Antibody variants against a ribbon-helix-helix protein

The surface this antibody covers is mostly helical, with exposed leucines and aromatic rings bordered by polar and acidic side chains, and it extends to the target's N-terminus. The target is a ribbon-helix-helix domain-containing protein from Pseudomonadota, and the binder is an antibody Fv. All structures and binding outcomes here come from computation, and none has been measured.

Target sequence: MKSPVVKRSIVIAGHKTSVSLEDQFWDALKEIAANRRSTLSEIVASIDSGRNQGNLSSAIRLYVLAHYRNPPNSRDTMEHVERHAPARSTVA

Starting antibody: VH: QVQLQQSGPRLVRPSQTLSLTCAISGDSVTNNDIFWSWIRQSPSRGLEWLGRTLYYQKWFNDYAVSVKSRITVNPDTSRNQFTLQLNSVTPEDTALYYCARSNLYSPAVEIWGQGTLVTVSS VL: QSALTQPASVSGSPGQSITISCTGTSSEIGGSNYISWYQQHPDKAPKVLLYEVSKRPSGVSSRFSGSKSGNTASLTISGLQAEDQADYHCSSGSLLRPIVFGGGTKLTVL

Folding the sequences together gives this model.
């Protein structure tokens, strides 16, 4: 089963930028944006400005995969990390 | 041509650790873009996804909430296999266990192992 | 517990068409294209029939088709044959959301 990469345009800091991603990564990025109540442009801009080197599409893929929680206590780690996401409690 | 061959015990006592192995032929456990998963099936609960591992520049793991405190899925690159370890089992863990291969870009399970019926009983 | 709801059983006669439903939430079904269907014969592992709602892998008969409306996905089997007698499972899942399965539907071909 082949994984098609689809080129899409997005505006970053007032400039049109081309991003090539597979549909699942694109849909995941949209889901992350919705959960944070952010735009895609804001999230991609954050990824772009925070990366040191390398391909923007690769940086986005790693960003999406980093949303998996790593054992142990990944929820607590996500809750601590630079607080760009809402705090979560394991006791509802 | 990719095949998944399972091995492991058929009987595990309560409170012990269930350990199963899935050997991969025709593919590599480090293949980018592939999830390696464990799924179980019982008459009362149906099919239930347990966890998965993925290699993309580094290893990522994702576990079902219901077993997260007890489960580990470990890749073994030298033997080209991956394992399930489920701690502190009870009779409710009795099930037919499958290993599975799916594409990172589609959640559909492409290839299933042959299944291993594990009974948890005294 | 199953996150997706399927009828426990359906039946049909050879040559007829039947439809199996799979209902979930908007995040599972209505707002997702990552819906799959599996066929499972007795004592065998499941086999994928459809992925991404309606796409067929190579080697799967065009008698199997899929659709989605609202929060319900549907598998339709046309021209029923004896070998279609099996259990059928739906699933939903994505890169961020692990796979959840329906409870399964036993199809009897009379």
């Amino acid at each position: 089963m082949k994984s098609p990469v689809v080129k899409r345009s997005i505006v970053i800091a007032g400039h049109k930028t081309s991003v090539s991603l597979e549909d699942q990564f694109w849909d995941a990025l949209k889901e992350i944006a919705a959960n944070r109540r952010s735009t895609l442009s804001e999230i991609v801009a954050s990824i772009d400005s925070g990366r040191n080197q390398g391909n923007l599409s690769s940086a986005i893929r790693l960003y999406v995969l980093a949303h998996y929680r790593n054992p142990p206590n990944s929820r607590d780690t996500m809750e601590h990390v630079e607080r760009h996401a809402p705090a979560r409690s394991t006791v509802a | 041509q990719v095949q998944l061959q399972q091995s492991g015990p058929r009987l595990v006592r309560p409170s012990q650790t269930l350990s199963l192995t899935c050997a991969i032929s025709g593919d590599s456990v480090t293949n980018n873009d592939i999830f390696w998963s464990w799924i179980r099936q019982s008459p009362s609960r149906g099919l239930e996804w347990l966890g998965r591992t993925l290699y993309y520049q580094k290893w990522f793991n994702d576990y079902a909430v219901s077993v997260k405190s007890r489960i580990t899925v470990n890749p073994d690159t030298s033997r080209n296999q991956f394992t399930l370890q489920l701690n502190s089992v009870t009779p409710e863990d009795t099930a037919l266990y499958y290993c599975a291969r799916s594409n990172l870009y589609s959640p559909a399970v492409e290839i299933w192992g042959q299944g291993t019926l594990v009974t948890v009983s005294s | 517990q199953s996150a997706l709801t399927q009828p426990a059983s359906v039946s049909g006669s050879p040559g007829q068409s039947i439809t199996i439903s799979c209902t979930g939430t908007s995040s599972e079904i209505g707002g997702s294209n990552y819906i799959s269907w599996y066929q499972q014969h007795p004592d065998k592992a499941p086999k994928v029939l459809l992925y991404e709602v309606s796409k067929r892998p190579s080697g799967v008969s065009s008698r199997f088709s899929g659709s989605k409306s609202g929060n319900t996905a549907s598998l339709t089997i046309s021209g029923l044959q004896a070998e279609d007698q099996a259990d059928y499972h739906c699933s939903s899942g994505s890169l961020l959301r692990p796979i959840v399965f329906g409870g399964g539907t036993k199809l009897t071909v009379l």

Residues are numbered sequentially along each chain, without an antibody numbering scheme. At the start, the heavy-chain binding loop CDR-H2 covers target Leu62, Leu65 and Tyr68, while CDR-H3 reaches target Met1 and Phe25. The light-chain loops meet the target helix that carries Gln24 and Glu31. Each round makes one replacement in the baseline, the best design so far.

Round 1. Heavy-chain Leu54, in CDR-H2, rests against target Leu65. Can L54W be regarded as beneficial for engagement of the target? Result: No, it is predicted to be detrimental, and leucine stays. Tryptophan still meets Leu65, but heavy-chain Tyr105 loses its hydrogen bond to target Glu22. The bulky ring may be hard to accommodate without disturbing other parts of the interface.

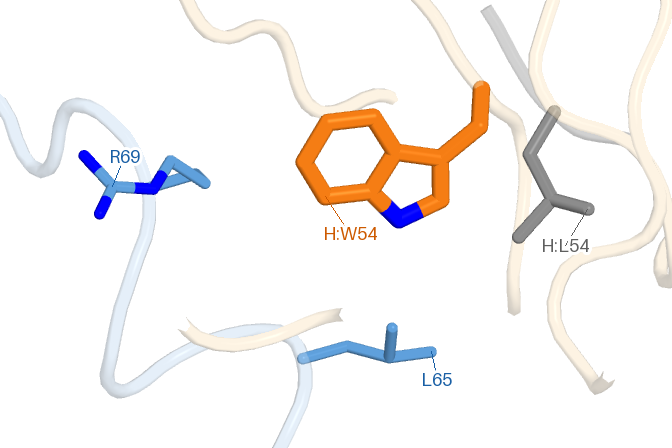
Heavy-chain L54W beside target Leu65 and Arg69, with the old side chain gray, the new one orange and the target residues blue. Throughout, dashed lines are the polar contacts of just the one model drawn; only those that persist from model to model count as bonds in the text.

Round 2. Heavy-chain Glu110, in CDR-H3, lies against target Met1. What happens to binding when the antibody carries E110I? Result: Predicted binding stays about level, so the baseline stands. Isoleucine makes no lasting target contact. The antibody shifts, heavy-chain Val109 meets Met1, and light-chain Tyr34 loses its hydrogen bond to the backbone of target Gln24. The gain and losses may roughly cancel.

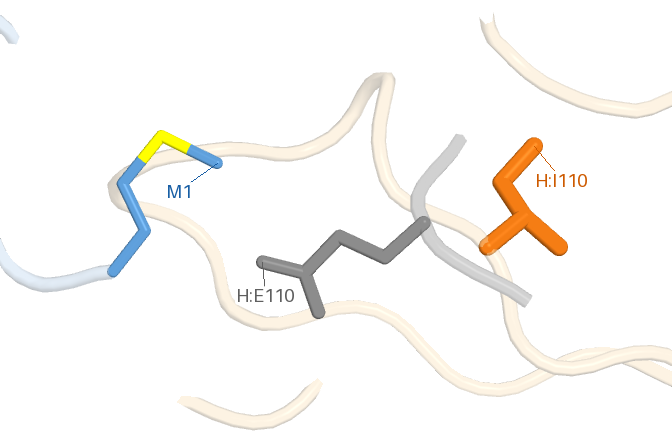
Heavy-chain E110I, shown with target Met1.

Round 3. Heavy-chain Asn61, in CDR-H2, only grazes target Arg69. What is the expected affinity change for the N61I variant? Result: None to speak of, and asparagine is retained. Isoleucine is just as marginal a neighbour of Arg69, although the binder moves and heavy-chain Tyr105 loses its hydrogen bond to target Glu22. Neither side chain seems engaged enough for its polarity to matter.

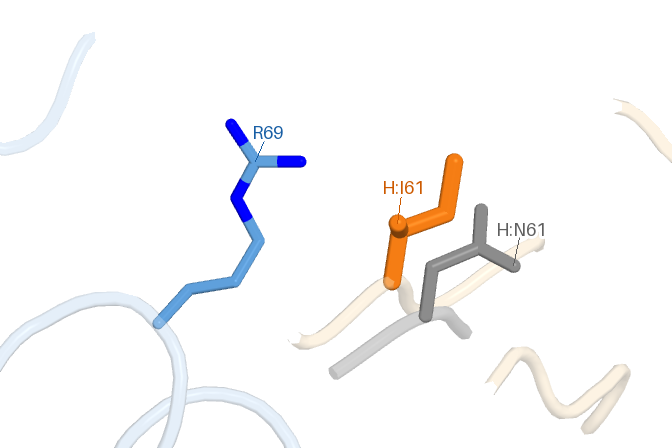
Heavy-chain N61I, shown with target Arg69.

Round 4. Light-chain Leu95, in CDR-L3, contacts target Gln24, Phe25 and Ala28, and its backbone hydrogen-bonds to Gln24. Can L95I be considered beneficial? Result: Yes, it is predicted to be beneficial, and it enters the baseline. Isoleucine keeps the Gln24 and Phe25 interactions and exchanges Ala28 for target Val64 and Leu65. Elsewhere, heavy-chain Val65 meets target Asn70, and light-chain Pro98 meets target Pro71. Leucine and isoleucine are equal in size, so shape is the likely cause: branching nearer the backbone may help this residue bridge nonpolar groups on two target helices.

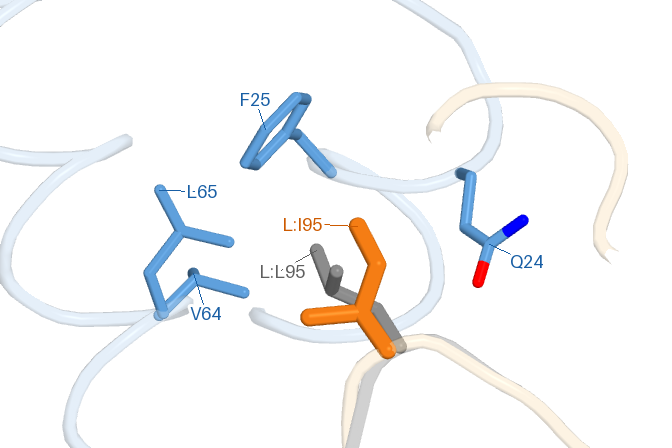
Light-chain L95I with target Gln24, Phe25, Val64 and Leu65, the old binder superimposed on the new pose.

Round 5. Heavy-chain Pro107, in CDR-H3, makes only glancing contact with target Gln24. What happens to binding with P107S? Result: Binding probably improves in the model, and the replacement is carried forward alongside light-chain L95I. Serine hydrogen-bonds to Gln24, and light-chain Val48 gains contact with target Met1. The new bond may contribute, but so may releasing the loop from proline's rigid ring, and this round cannot separate the two.

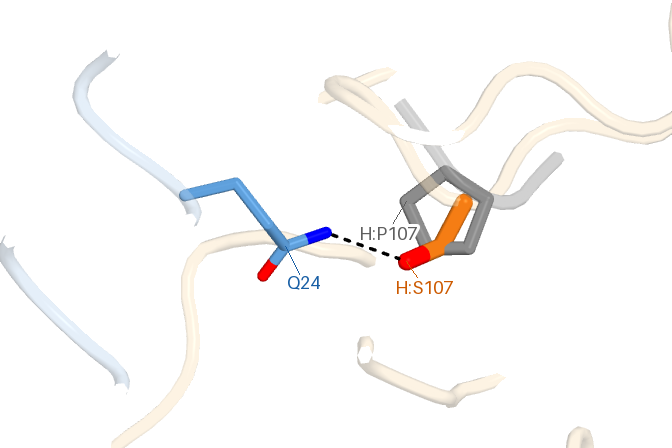
Heavy-chain P107S, shown with target Gln24.

Round 6. Heavy-chain Leu54 still sits against target Leu65. What affinity change is expected for the L54I variant? Result: Essentially none is predicted, and leucine remains. Isoleucine scarcely reaches Leu65, yet the looser contact carries no clear cost. Taken with the tryptophan variant, this suggests that the position tolerates a change of branching better than added bulk.

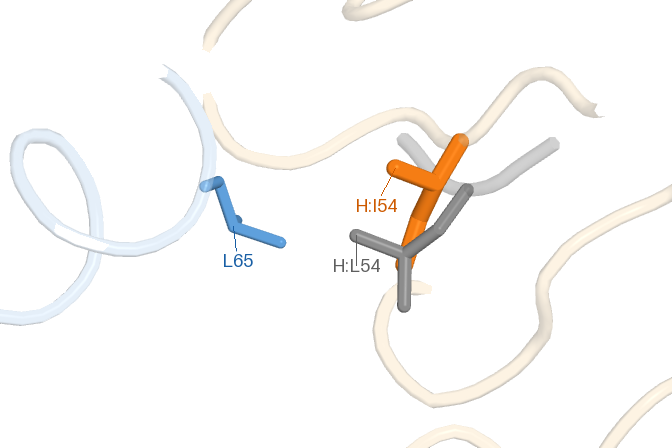
Heavy-chain L54I, shown with target Leu65.

Round 7. Heavy-chain Phe60, in CDR-H2, lies across target Leu62, Leu65 and Ala66. Can F60Y be regarded as helpful for engaging the target? Result: No, it is predicted to be inconsequential, and phenylalanine stays. Of those contacts, tyrosine holds only Leu65, while light-chain Tyr34 gains a hydrogen bond to the backbone of target Asp23. Keeping an aromatic ring may be enough here, with the hydroxyl adding no evident advantage.

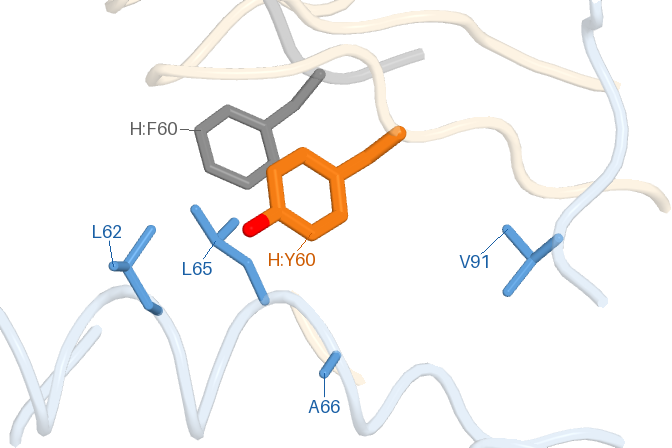
Heavy-chain F60Y, shown with target Leu62, Leu65, Ala66 and Val91.

Round 8. Heavy-chain Ser107 hydrogen-bonds to target Gln24. What becomes of binding when the antibody carries S107H? Result: Modelled binding stays about level, and serine is kept. Histidine finds no stable partner, and the binder repositions. Heavy-chain Tyr105 leaves target Phe25 for Lys2, Gln24 and a hydrogen bond to Glu22. Heavy-chain Leu104 loses its backbone bond to Gln24, and heavy-chain Ala108 leaves target Met1. Serine's bond thus appears dispensable: either the rearrangement compensates, or the earlier gain owes more to removing proline.

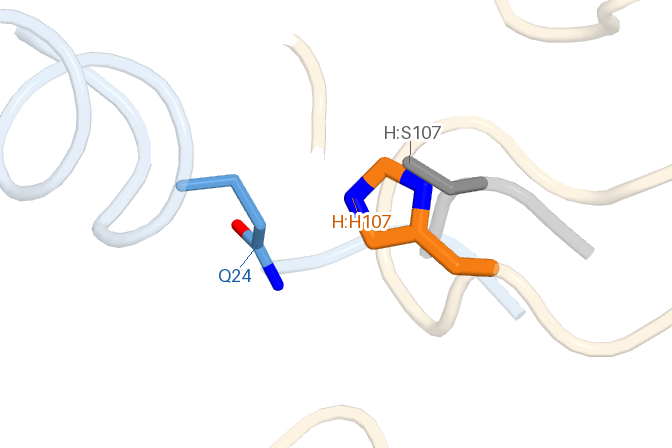
Heavy-chain S107H, shown with target Gln24.

Round 9. Heavy-chain Asn103, in CDR-H3, touches target Met1 and hydrogen-bonds to its backbone. What is the expected affinity change for N103F? Result: None of note, so the baseline holds. Phenylalanine cannot make that bond but lies against target Met1 and Lys2, and the backbone of heavy-chain Val65 gains a hydrogen bond to target Asn70. These additions plausibly offset the lost polar interaction.

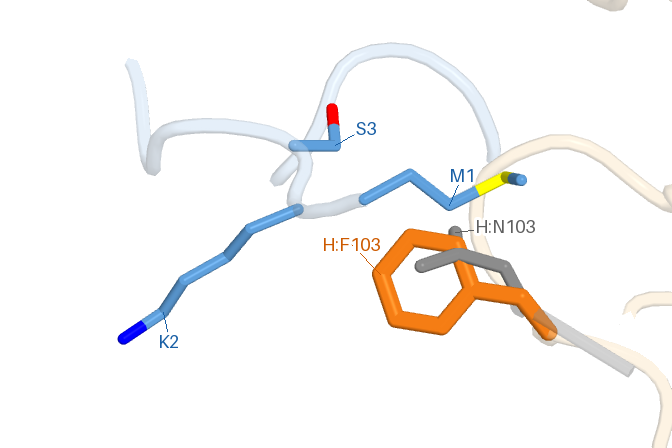
Heavy-chain N103F, shown with target Met1, Lys2 and Ser3.

Round 10. Heavy-chain Arg52, in CDR-H2, leans on target Tyr68. Can R52T be counted as beneficial? Result: No, it is computed to be detrimental, and arginine stays. Threonine still touches Tyr68, but the antibody shifts. Heavy-chain Trp49 parts from Tyr68, light-chain Ile95 parts from target Leu65, and the hydrogen bond between the backbones of light-chain Leu96 and target Arg69 disappears. Arginine's long side chain may support an orientation that lets both chains engage.

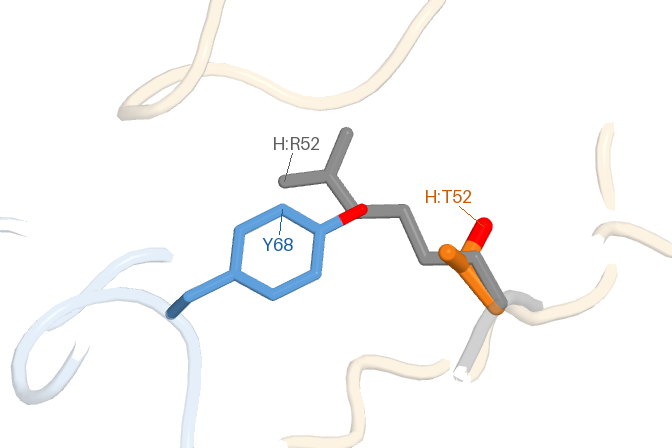
Heavy-chain R52T with target Tyr68, the old binder superimposed on the new pose.

Round 11. Heavy-chain Trp59, in CDR-H2, contacts Val91 near the target's C-terminus. What happens to binding with W59Y? Result: It is predicted to stay roughly level, and tryptophan remains. The smaller ring keeps no consistent target contact, and the binder settles differently. The contact with Val91, in a terminal loop, probably contributes little.

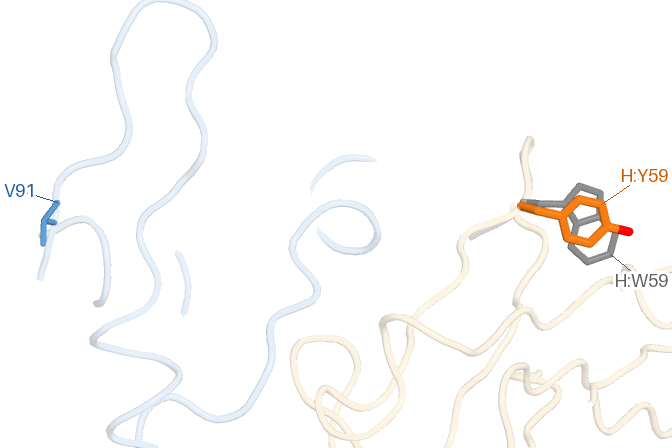
Heavy-chain W59Y, shown with target Val91.

Round 12. Heavy-chain Gln57, in CDR-H2, hydrogen-bonds to target Ser58 and touches target Leu62. How is affinity expected to change with Q57L? Result: Hardly at all, and the replacement is set aside. Leucine keeps the Leu62 contact without the bond, and light-chain Val48 loses touch with target Met1. A surface hydrogen bond competes with water, which may explain why this one is cheap to lose.

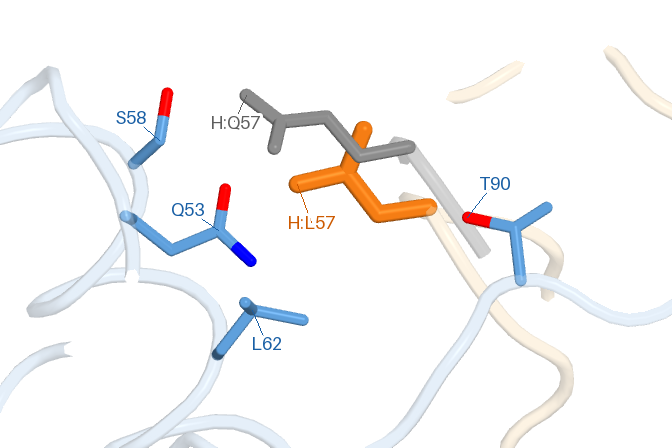
Heavy-chain Q57L, shown with target Gln53, Ser58, Leu62 and Thr90.

Round 13. Heavy-chain Tyr56, in CDR-H2, spans target Arg61, Leu62 and Leu65. Can Y56Q be regarded as beneficial? Result: No, it is inconsequential in the prediction, and tyrosine stays. Glutamine retains only Leu65, while light-chain Tyr34 gains a hydrogen bond to the backbone of target Asp23. Either that bond compensates, or the ring's wider coverage matters less than it appears to.

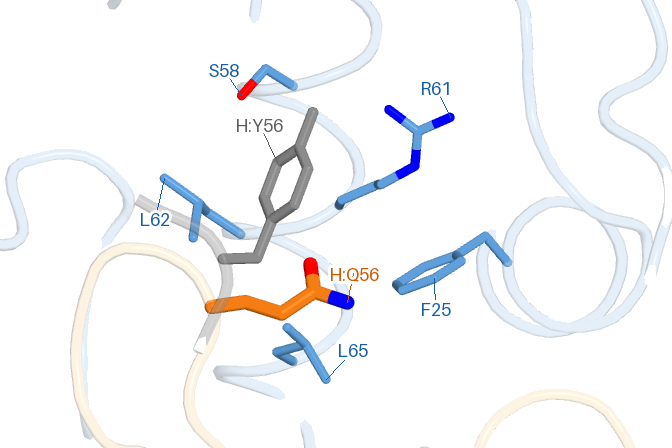
Heavy-chain Y56Q, shown with target Phe25, Ser58, Arg61, Leu62 and Leu65.

Round 14. Heavy-chain Phe60 covers target Leu62, Leu65 and Ala66 in the baseline. What happens to binding when the antibody carries F60V? Result: Binding probably deteriorates in the model, so phenylalanine is kept. Valine touches target Leu65 and Arg69 as the binder shifts. Heavy-chain Lys58 reaches Leu62, and heavy-chain Asn61 and Asp62 engage Arg69, but light-chain Leu96 loses its backbone bond to that arginine. Since tyrosine is tolerated, valine is probably too small to seat the loop as a ring does, despite the new contacts.

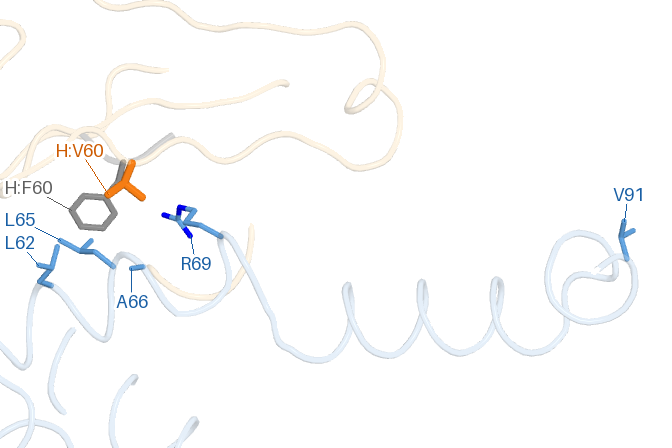
Heavy-chain F60V, shown with target Leu62, Leu65, Ala66, Arg69 and Val91.

Round 15. Heavy-chain Asp33, in CDR-H1, has no persistent contact with the target. What is the expected affinity change for D33T? Result: None to speak of, and aspartate remains. Threonine is likewise unengaged, so the charge here seems unimportant. Light-chain Tyr34 gains a hydrogen bond to the backbone of target Asp23, and heavy-chain Tyr105 leaves target Phe25, changes that the local contacts do not explain.

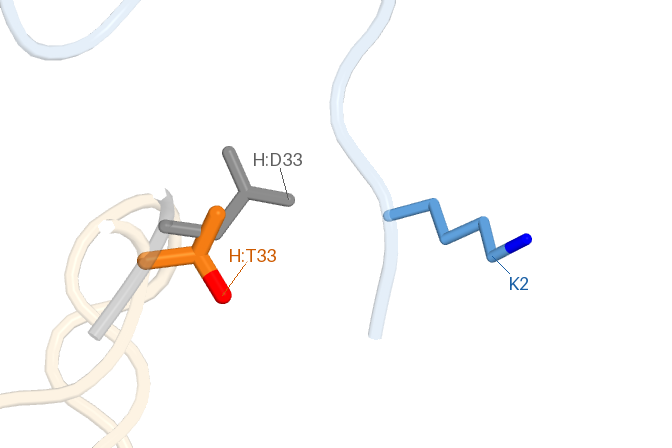
Heavy-chain D33T, shown with target Lys2.

Round 16. Heavy-chain Ser106, in CDR-H3, lightly brushes target Met1 and Gln24. Can S106T be considered beneficial for engagement? Result: No, it is predicted to make little difference, and the baseline is unchanged. Threonine brushes the same residues, while heavy-chain Asn103 loses its packing against Met1. The added methyl group apparently finds nothing useful to fill.

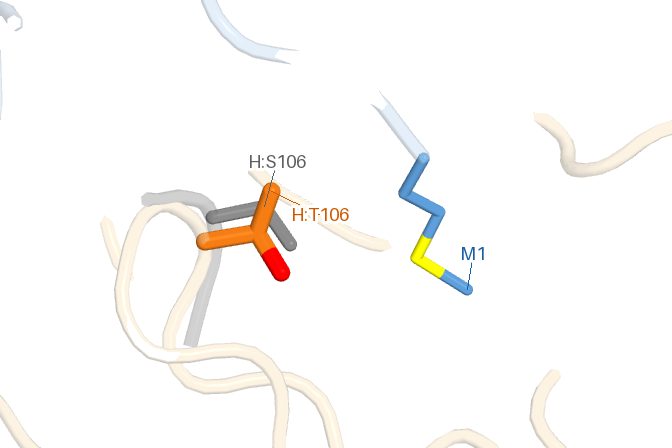
Heavy-chain S106T, shown with target Met1.

The best design of the series carries light-chain L95I + heavy-chain P107S. Its predicted binding ranks far above that of the starting antibody, and its interface is modelled with moderate confidence.

Final antibody: VH: QVQLQQSGPRLVRPSQTLSLTCAISGDSVTNNDIFWSWIRQSPSRGLEWLGRTLYYQKWFNDYAVSVKSRITVNPDTSRNQFTLQLNSVTPEDTALYYCARSNLYSSAVEIWGQGTLVTVSS VL: QSALTQPASVSGSPGQSITISCTGTSSEIGGSNYISWYQQHPDKAPKVLLYEVSKRPSGVSSRFSGSKSGNTASLTISGLQAEDQADYHCSSGSILRPIVFGGGTKLTVL

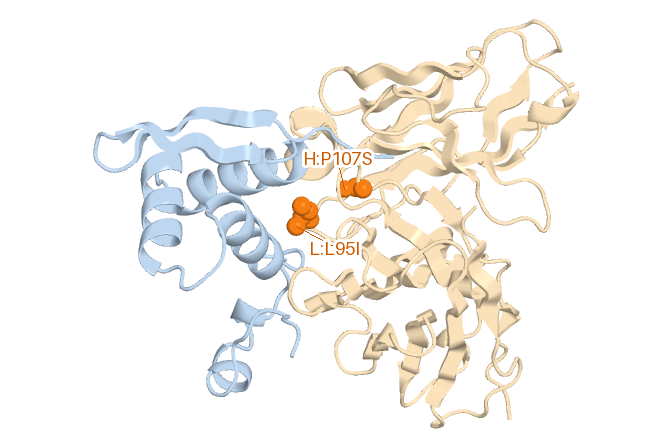
The whole final complex, with the target pale blue, the binder pale orange and the side chains that differ from the start as orange spheres.

What, then, does this target want from a binder? The predictions favor well-fitted nonpolar cover over target Phe25, Leu62, Val64, Leu65 and Tyr68. That means isoleucine over leucine at light-chain 95, an aromatic ring at heavy-chain 60, a medium-sized aliphatic side chain at heavy-chain 54 and the long arginine at heavy-chain 52. Near target Gln24, they favor serine over proline at heavy-chain 107, with histidine doing about as well as serine.

Around that core, the model pairs light-chain Tyr34 with target Asp27 through a hydrogen bond, and light-chain Arg97 with target Glu31 through a salt bridge, though neither position is varied here. The backbone bond between light-chain Leu96 and target Arg69 may be worth preserving, since two poorer variants lose it. Heavy-chain positions 33, 56, 57, 59, 61, 103, 106 and 110 each accept the one replacement tried, without predicted gain. On the heavy chain, the predictions favor avoiding tryptophan at 54, proline at 107, and short branched side chains such as threonine at 52 or valine at 60.